Nanobody variants against a PVC group acylphosphatase

The starting design was a 124-residue nanobody that sat across a helix and the neighbouring strand of its target, an acylphosphatase from the PVC group. All structures and binding effects described here came from computation rather than experiment.

Target: MNLTRQQVRVRYTGDVQGVGFRYTVRKLATPLGVTGGVENLLDGSVQMVAEATPDTLRLLLTQIHASRLGAHIADEQIAWGPAQGLAGFYYR

Starting design: EVQLVESGGGLVQPGGSLRLSCAASGFSSIFHLIIGWVRRAPGKGEELVARIVLFISETSYADSVKGRFTISADISKNTAYLQMNSLRVEDTAVYYCARIYYDDGSGSWKPGYWGQGTLVTVSS

This is the structural model for those sequences.
């Protein structure tokens, strides 16, 4: 049991921009109390930085793949680390 | 790029068993994915026969295979499995391992990415 908040940083590649990715991730993250954000990167990828307990973050990662976004994600790179106290859930 | 590689298909008599494997690459872990087995028989559409949400250990099966097929995974090997018991002639199909997602528009689970398939033939 780990109730300490952690951070996950995920880079999604594939057909991920222009498909409602950032909107969908924010819609999934907000009810879970996940903080952080999601942004389009210049190379065509999408990056999410998310903070919550590890179980909540794993649920969010699962929900992203369960949504229509799952059809657009060719690859993902995941890095875990300590929480940095991010507030809200931004997208840009 | 993500690859899913199926194996374990072959010829088997009715009442027999096979175990299909799906090795995944391009992910650090399959634990947060939703994995399914989809089959295609000649002249028929796709059928999602089994689904597993590994994070919560939730499985689901098509009525046509319930009680006979079991989906599982070994996270340490990044591999999912389909154990097929009590096979019948109508189970003859190409079986695909897939990452699946829920499509709100159709109200059903759909394959997003899938492998090359492995042929299962059930015949006397």
């Amino acid at each position: 049991m780990n109730l300490t908040r952690q951070q996950v940083r995920v880079r999604y590649t594939g057909d991920v921009q222009g498909v409602g990715f950032r909107y969908t991730v924010r819609k999934l993250a907000t009810p879970l109390g996940v903080t952080g954000g999601v942004e389009n990167l210049l190379d065509g990828s999408v990056q999410m930085v998310a903070e919550a307990t590890p179980d909540t973050l794993r649920l969010l990662l699962t929900q992203i793949h369960a949504s229509r976004l799952g059809a657009h994600i060719a690859d993902e790179q995941i890095a875990w680390g300590p929480a940095q106290g991010l507030a809200g859930f931004y997208y840009r | 790029e993500v690859q899913l590689v199926e194996s374990g298909g072959g010829l088997v008599q009715p009442g027999g068993s096979l175990r299909l494997s799906c090795a995944a690459s391009g992910f650090s872990s399959i634990f947060h994915l939703i994995i399914g087995w989809v089959r295609r028989a000649p002249g028929k559409g796709e059928e999602l026969v089994a689904r597993i949400v590994l994070f919560i250990s939730e499985t689901s099966y098509a009525d046509s295979v319930k009680g006979r097929f079991t989906i599982s995974a070994d996270i340490s090997k990044n591999t999912a499995y389909l154990q097929m018991n009590s096979l019948r002639v109508e189970d003859t199909a190409v079986y695909y391992c897939a990452r699946i997602y829920y499509d709100d528009g159709s109200g059903s689970w759909k394959p997003g990415y899938w492998g090359q398939g492995t042929l299962v033939t059930v015949s006397s």

Numbering runs sequentially along each chain, without an antibody scheme. In the binder's CDR1, F31, L33 and I34 lay along the target helix between R58 and A66, while the binder's F27 and H32 bridged that helix and target E76 on the strand. F55 in CDR2 covered the start of the helix. CDR3 wrapped its far end and reached target I73 and A74. Each variant was built on the incumbent, the best design so far, and every edit was to the binder.

The first variant, F55V+W109M, changed a CDR2 ring that rested on target D55, R58 and L59 and a CDR3 ring that rested on target A66. Predicted recognition of the target was far poorer, and no reliable pose emerged. Losing broad aromatic surfaces at both ends of the helix was a plausible cause, though the two edits could not be separated.

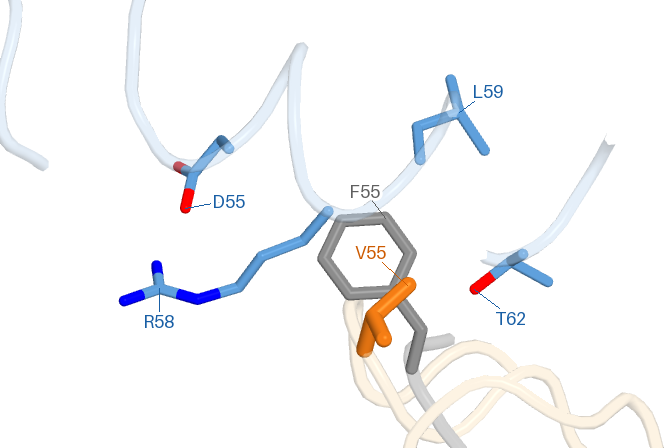
F55V beside target D55, R58, L59 and T62, with the old side chain gray, the new one orange and target residues blue. In every panel, a dashed line is a polar contact in that particular model; the description keeps to bonds found in a majority of the models.

G112A added a methyl group to a CDR3 glycine that only grazed target A71. This variant was predicted to bind better and became the incumbent. The alanine brushed target G70 as well as A71, while binder Y113 stopped packing against A71. Such light contacts explained little; alanine may have helped by limiting the loop's flexibility.

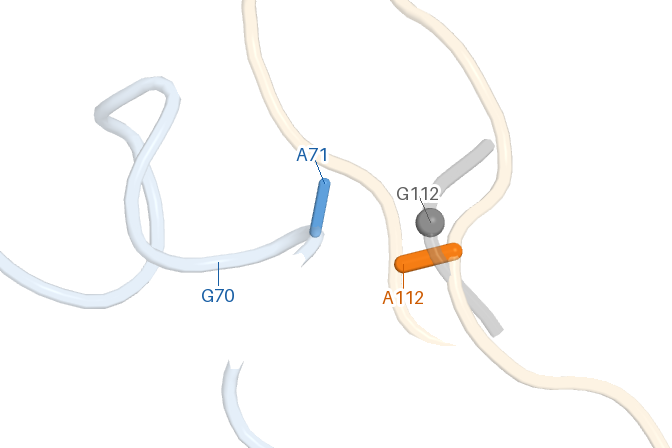
G112A beside target G70 and A71.

R99Y replaced the CDR3 arginine that hydrogen-bonded to target H65 and the backbone of target I73. It was dropped, with far worse predicted binding. The complex could not be placed with confidence. A rigid phenol probably could not reproduce the reach and multiple hydrogen-bond donors of arginine.

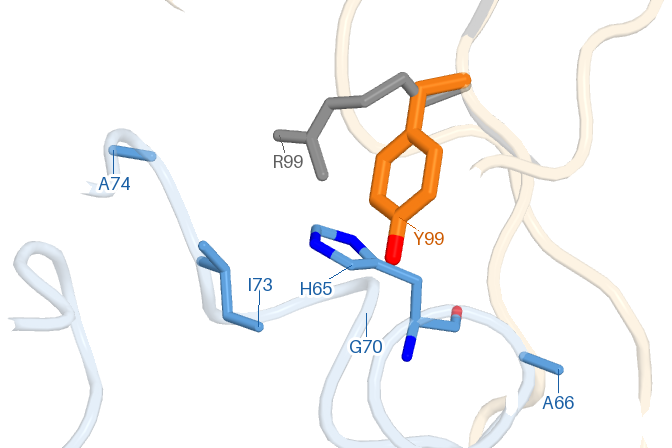
R99Y overlaid on the incumbent's pose, with target H65, A66, G70, I73 and A74.

I34F+Y101N enlarged a CDR1 residue lying against target H65 and A66 and shrank a CDR3 residue lying against target S67, R68 and A71. The model expected binding to fall sharply and gave no dependable pose. Phenylalanine may have crowded the helix, or asparagine may have left its end uncovered.

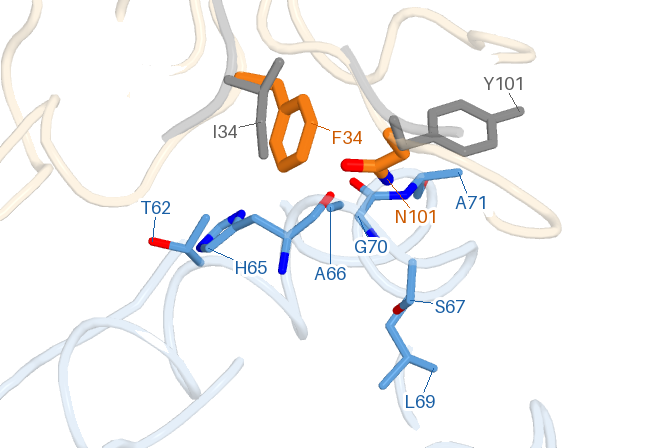
I34F+Y101N overlaid on the incumbent's pose, with target residues including T62, H65, A66, S67 and A71.

Y102V+W109Y altered two CDR3 residues that met target A66, the first through a hydrogen bond between backbones and the second through packing. When the pair was introduced, predicted binding declined steeply, leaving the pose uncertain. Valine can form the same backbone bond in principle, so a changed loop shape or the smaller ring at 109 may have been responsible.

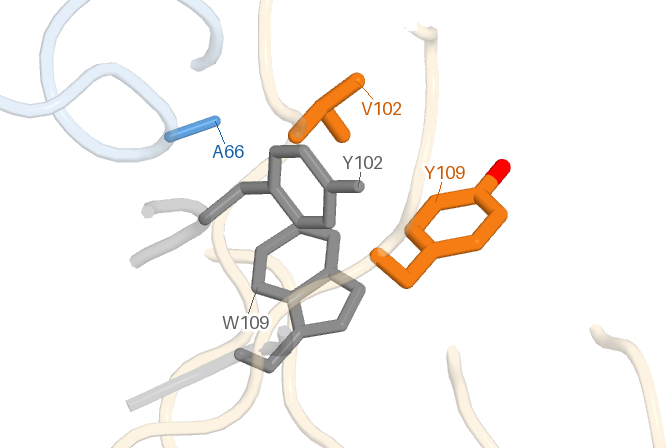
Y102V+W109Y beside target A66.

I100L moved the branch point of a CDR3 side chain that scarcely reached target H65. Modelled recognition was better, and the edit joined G112A in the incumbent. Leucine stayed just as peripheral, but binder R99 gained a hydrogen bond to the backbone of target G70, while the backbone of binder E1 lost one to target D75. The benefit was probably indirect, perhaps a better seating of the adjacent arginine.

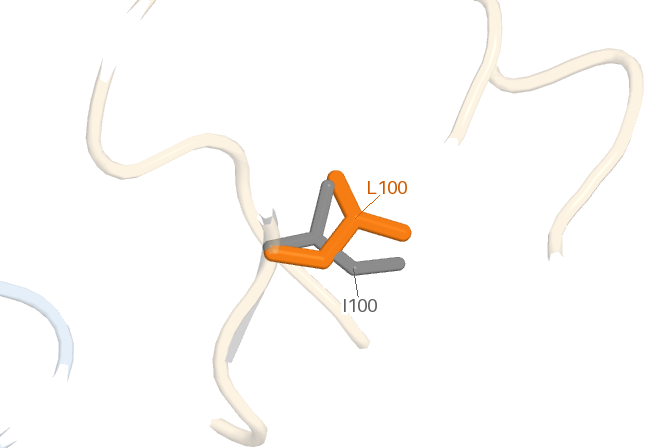
I100L, with no target residue near enough to be drawn.

L33H+K110L changed a CDR1 leucine pressed against target H65 and a CDR3 lysine with no lasting target contact. The variant was computed to bind far worse, with no trustworthy pose. A polar ring may have fitted poorly where leucine had packed, although an effect of K110L on the shape of CDR3 could not be excluded.

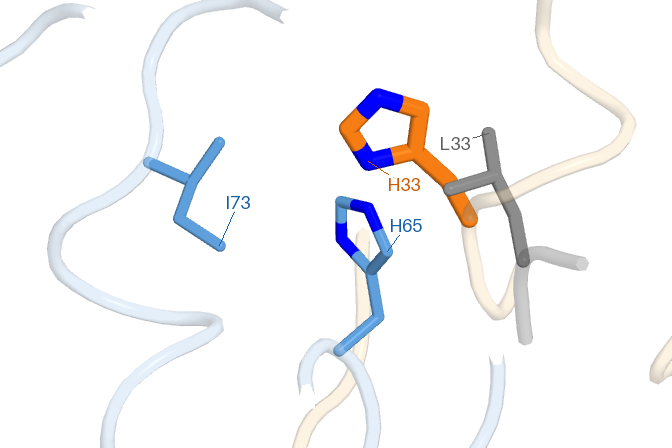
L33H beside target H65 and I73.

R99Q put a neutral amide in place of the arginine, which by then bonded to target H65 and the backbone of target G70 and I73. It was set aside because predicted binding was far weaker. No convincing complex formed in the model. Glutamine can donate hydrogen bonds, so polarity alone appeared insufficient without arginine's length or charge.

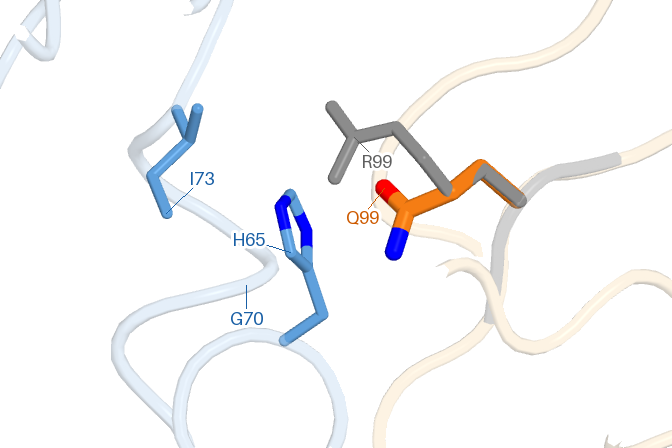
R99Q overlaid on the incumbent's pose, with target H65, G70 and I73.

S28N+Y113R edited a CDR1 serine that skimmed target I78 and a CDR3 tyrosine that leaned on target I73 and A74. The model expected binding to rise, and both edits were carried forward. N28 packed against target Q77 and hydrogen-bonded to the backbone of target I78, while R113 kept contact with target A74. Binder G26 gained backbone hydrogen bonds to the target's E76 main chain and to Q77, and binder F27 reached target I73. A closer pairing of CDR1 with the strand was the likely benefit, but neither edit was tested alone.

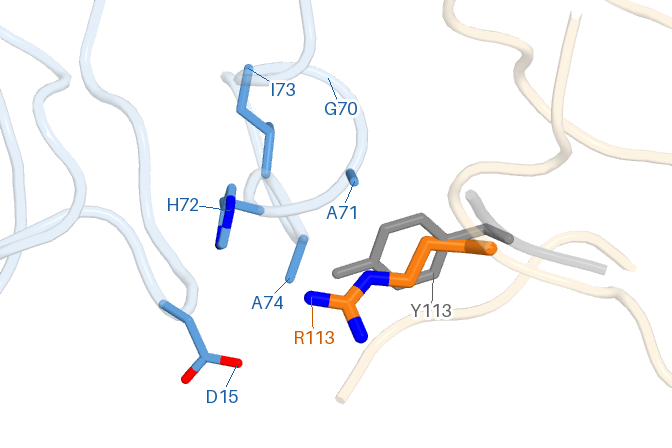
Y113R beside target D15 and G70 through A74.

H32Q replaced a CDR1 histidine that nestled against target L61, E76 and I78, hydrogen-bonded to that glutamate, and bonded through its backbone to target T62. With this edit in the incumbent, computed binding declined greatly and the pose was unresolved. A flexible amide apparently could not supply the ring's combination of packing and a directed hydrogen bond.

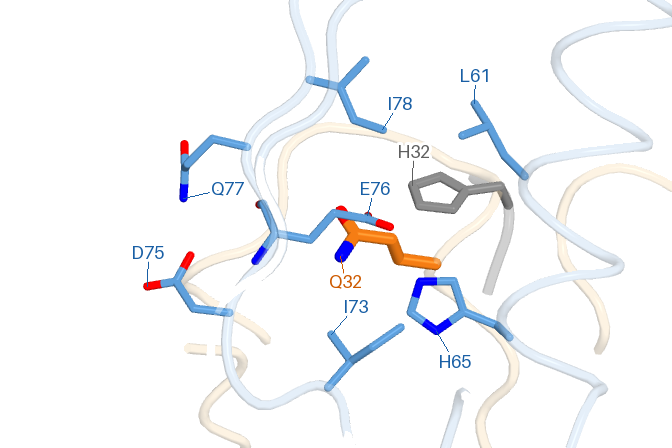
H32Q overlaid on the incumbent's pose, with target residues including L61, H65, E76 and I78.

R99H placed an imidazole where the CDR3 arginine bonded to the backbone of target G70 and I73. Predicted recognition was much poorer, without a credible pose. Histidine is shorter and mostly neutral, and it probably served those backbone oxygens poorly, as tyrosine and glutamine seemed to.

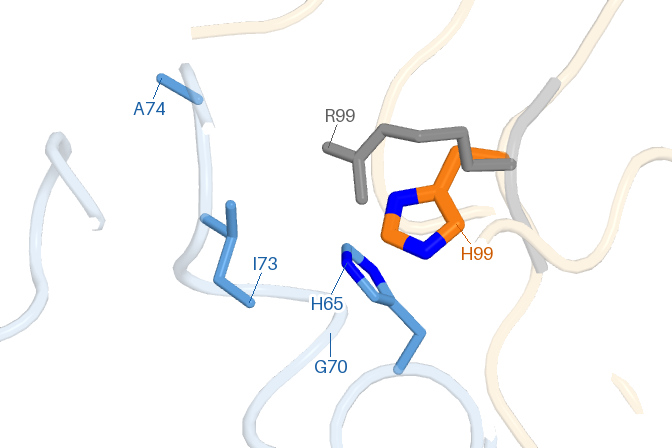
R99H overlaid on the incumbent's pose, with target H65, G70, I73 and A74.

H32S+V53Y shrank the histidine lying among target L61, E76 and I78 and enlarged a CDR2 valine that just reached target T62. The variant was predicted to bind far worse and could not be positioned reliably. Lost histidine contacts, crowding of the helix by tyrosine, or both could have accounted for this.

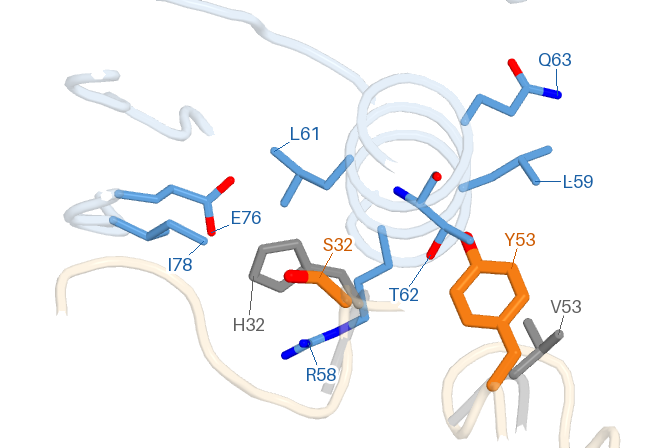
H32S+V53Y overlaid on the incumbent's pose, with target residues including L61, T62, E76 and I78.

W109E exchanged the CDR3 tryptophan over target A66 for an acidic side chain. It was dropped, as modelled binding was far worse. No firm pose remained. A carboxylate is a poor partner for an alanine methyl group, and this single edit suggested that the large ring mattered, consistent with the paired variants carrying methionine or tyrosine there.

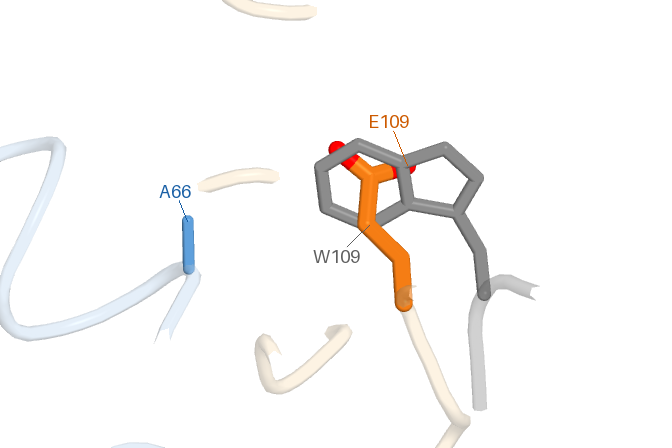
W109E overlaid on the incumbent's pose, with target A66.

F27Y+Y101Q added a hydroxyl to the CDR1 ring set among target H65, I73, A74 and E76, and removed the CDR3 ring touching target A71. The model expected binding to fall a long way and settled on no clear pose. The hydroxyl may have been hard to bury, but both variants that replaced Y101 fared badly, so the cause stayed open.

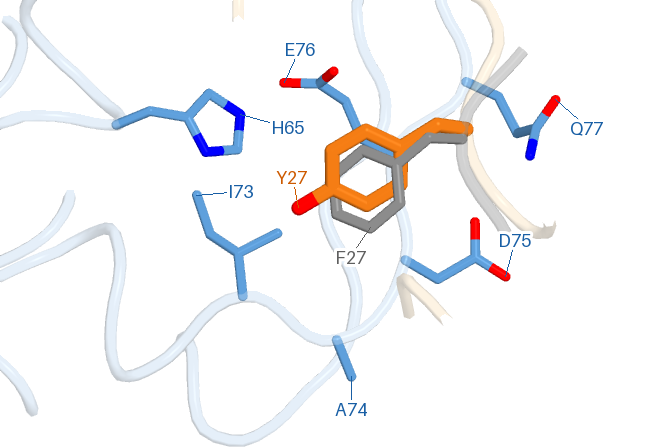
F27Y overlaid on the incumbent's pose, with target H65 and I73 through Q77.

R113H shortened the CDR3 side chain that rested on target A74. When it was introduced, predicted binding declined, and arginine stayed. Histidine made no consistent target contact. Binder F27 also lost its packing with target A74, and binder I34 with target T62. Histidine was probably too short to reach the strand as arginine and tyrosine had.

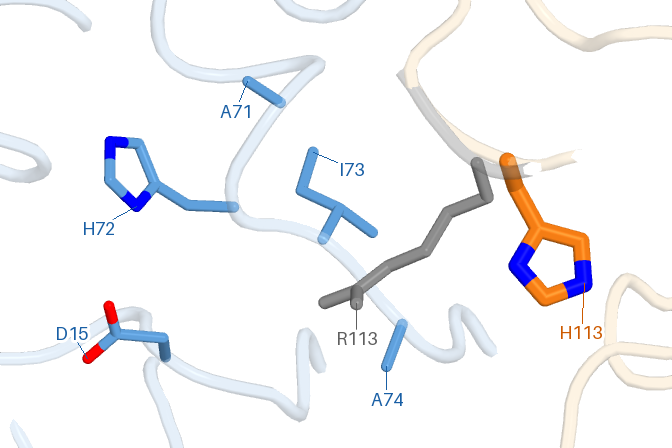
R113H beside target D15 and A71 through A74.

F55R put a positive charge in place of the CDR2 ring covering target D55, R58 and L59. Computed recognition was far poorer. The pose shifted, with the arginine lying against target R58 and L61 and forming a salt bridge to target E76. Binder N28 and H32 picked up target D75 and H65 respectively, but binder G26 lost its bonds to the strand and binder F27 left target H65. The salt bridge apparently did not repay the loss of aromatic packing and strand pairing.

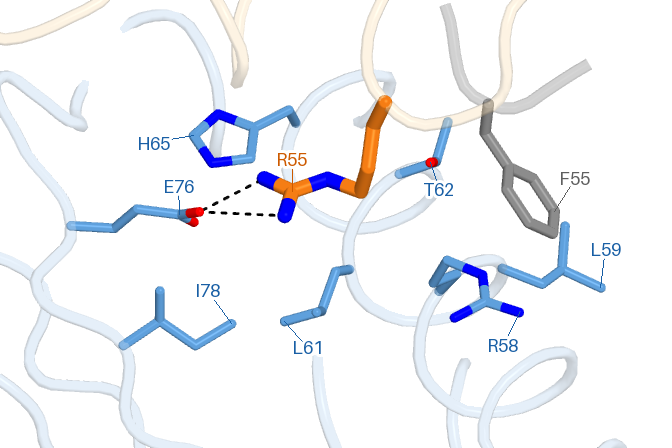
F55R beside target residues including R58, L59, L61 and E76.

R99V set a small, branched hydrocarbon where the CDR3 arginine bonded to the backbone of target G70 and I73. It was rejected on far weaker predicted binding, and its placement was uncertain. Valine's side chain cannot donate hydrogen bonds, which fitted the view that this site needed a long, charged donor.

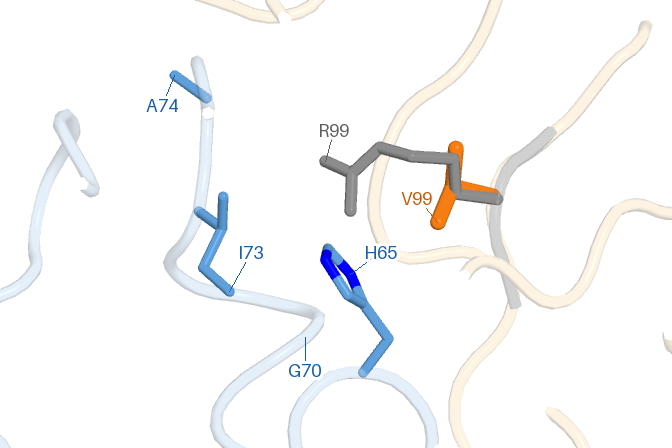
R99V overlaid on the incumbent's pose, with target H65, G70, I73 and A74.

H32T substituted threonine for the CDR1 histidine that linked target L61 and T62 on the helix with E76 and I78 on the strand. The model expected binding to fall, and the incumbent stood. Threonine packed against target R58 and L61 and kept the backbone bond to target T62, but no longer reached the strand. Binder V2 gained contacts with target A74 and D75, while binder G26 lost its strand bonds and binder F27 lost target H65. The penalty was milder than with glutamine, perhaps because threonine still fitted against the helix.

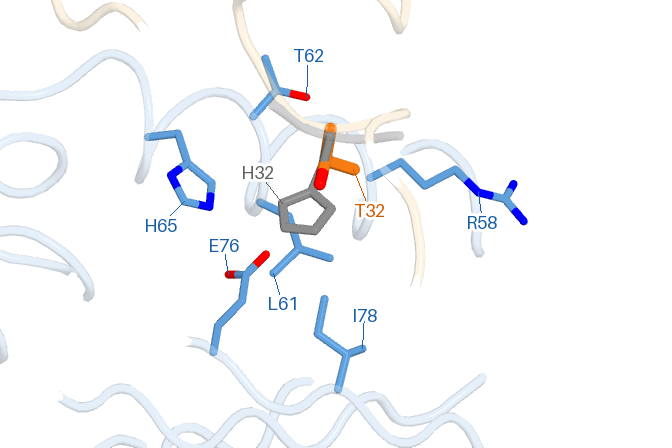
H32T beside target R58, L61, T62, H65, E76 and I78.

The best design overall carried S28N+I100L+G112A+Y113R. It was predicted to bind far better than the start, with moderate confidence in the modelled interface.

Final design: EVQLVESGGGLVQPGGSLRLSCAASGFNSIFHLIIGWVRRAPGKGEELVARIVLFISETSYADSVKGRFTISADISKNTAYLQMNSLRVEDTAVYYCARLYYDDGSGSWKPARWGQGTLVTVSS

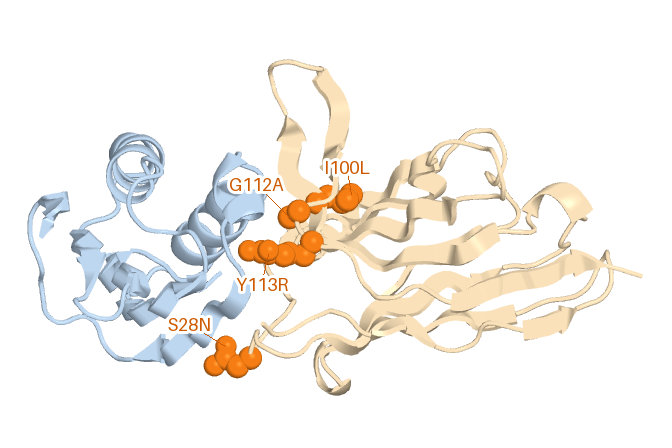
The final complex, with the target pale blue, the binder pale orange and side chains that differ from the start as orange spheres.

The predictions favored a binder that held the target's helix and strand together. Single edits gave the clearest support to four binder positions: arginine at 99 to reach the backbone of target G70 and I73, histidine at 32 to span the helix and strand and bond to target E76, phenylalanine at 55 over target D55, R58 and L59, and tryptophan at 109 over target A66. The binder's nonpolar F27, L33 and I34 and aromatic Y101 and Y102 also looked worth keeping, though they were only changed in pairs.

Around that core, the predictions favored leucine at 100 and alanine at 112 in CDR3, despite their slight contacts, and asparagine at 28 together with arginine at 113 along the target strand. They disfavored charged replacements for the rings at 55 and 109, every substitute tried at 32 and 99, histidine at 113, and variants that loosened CDR1 from the strand, even when a new salt bridge appeared in exchange.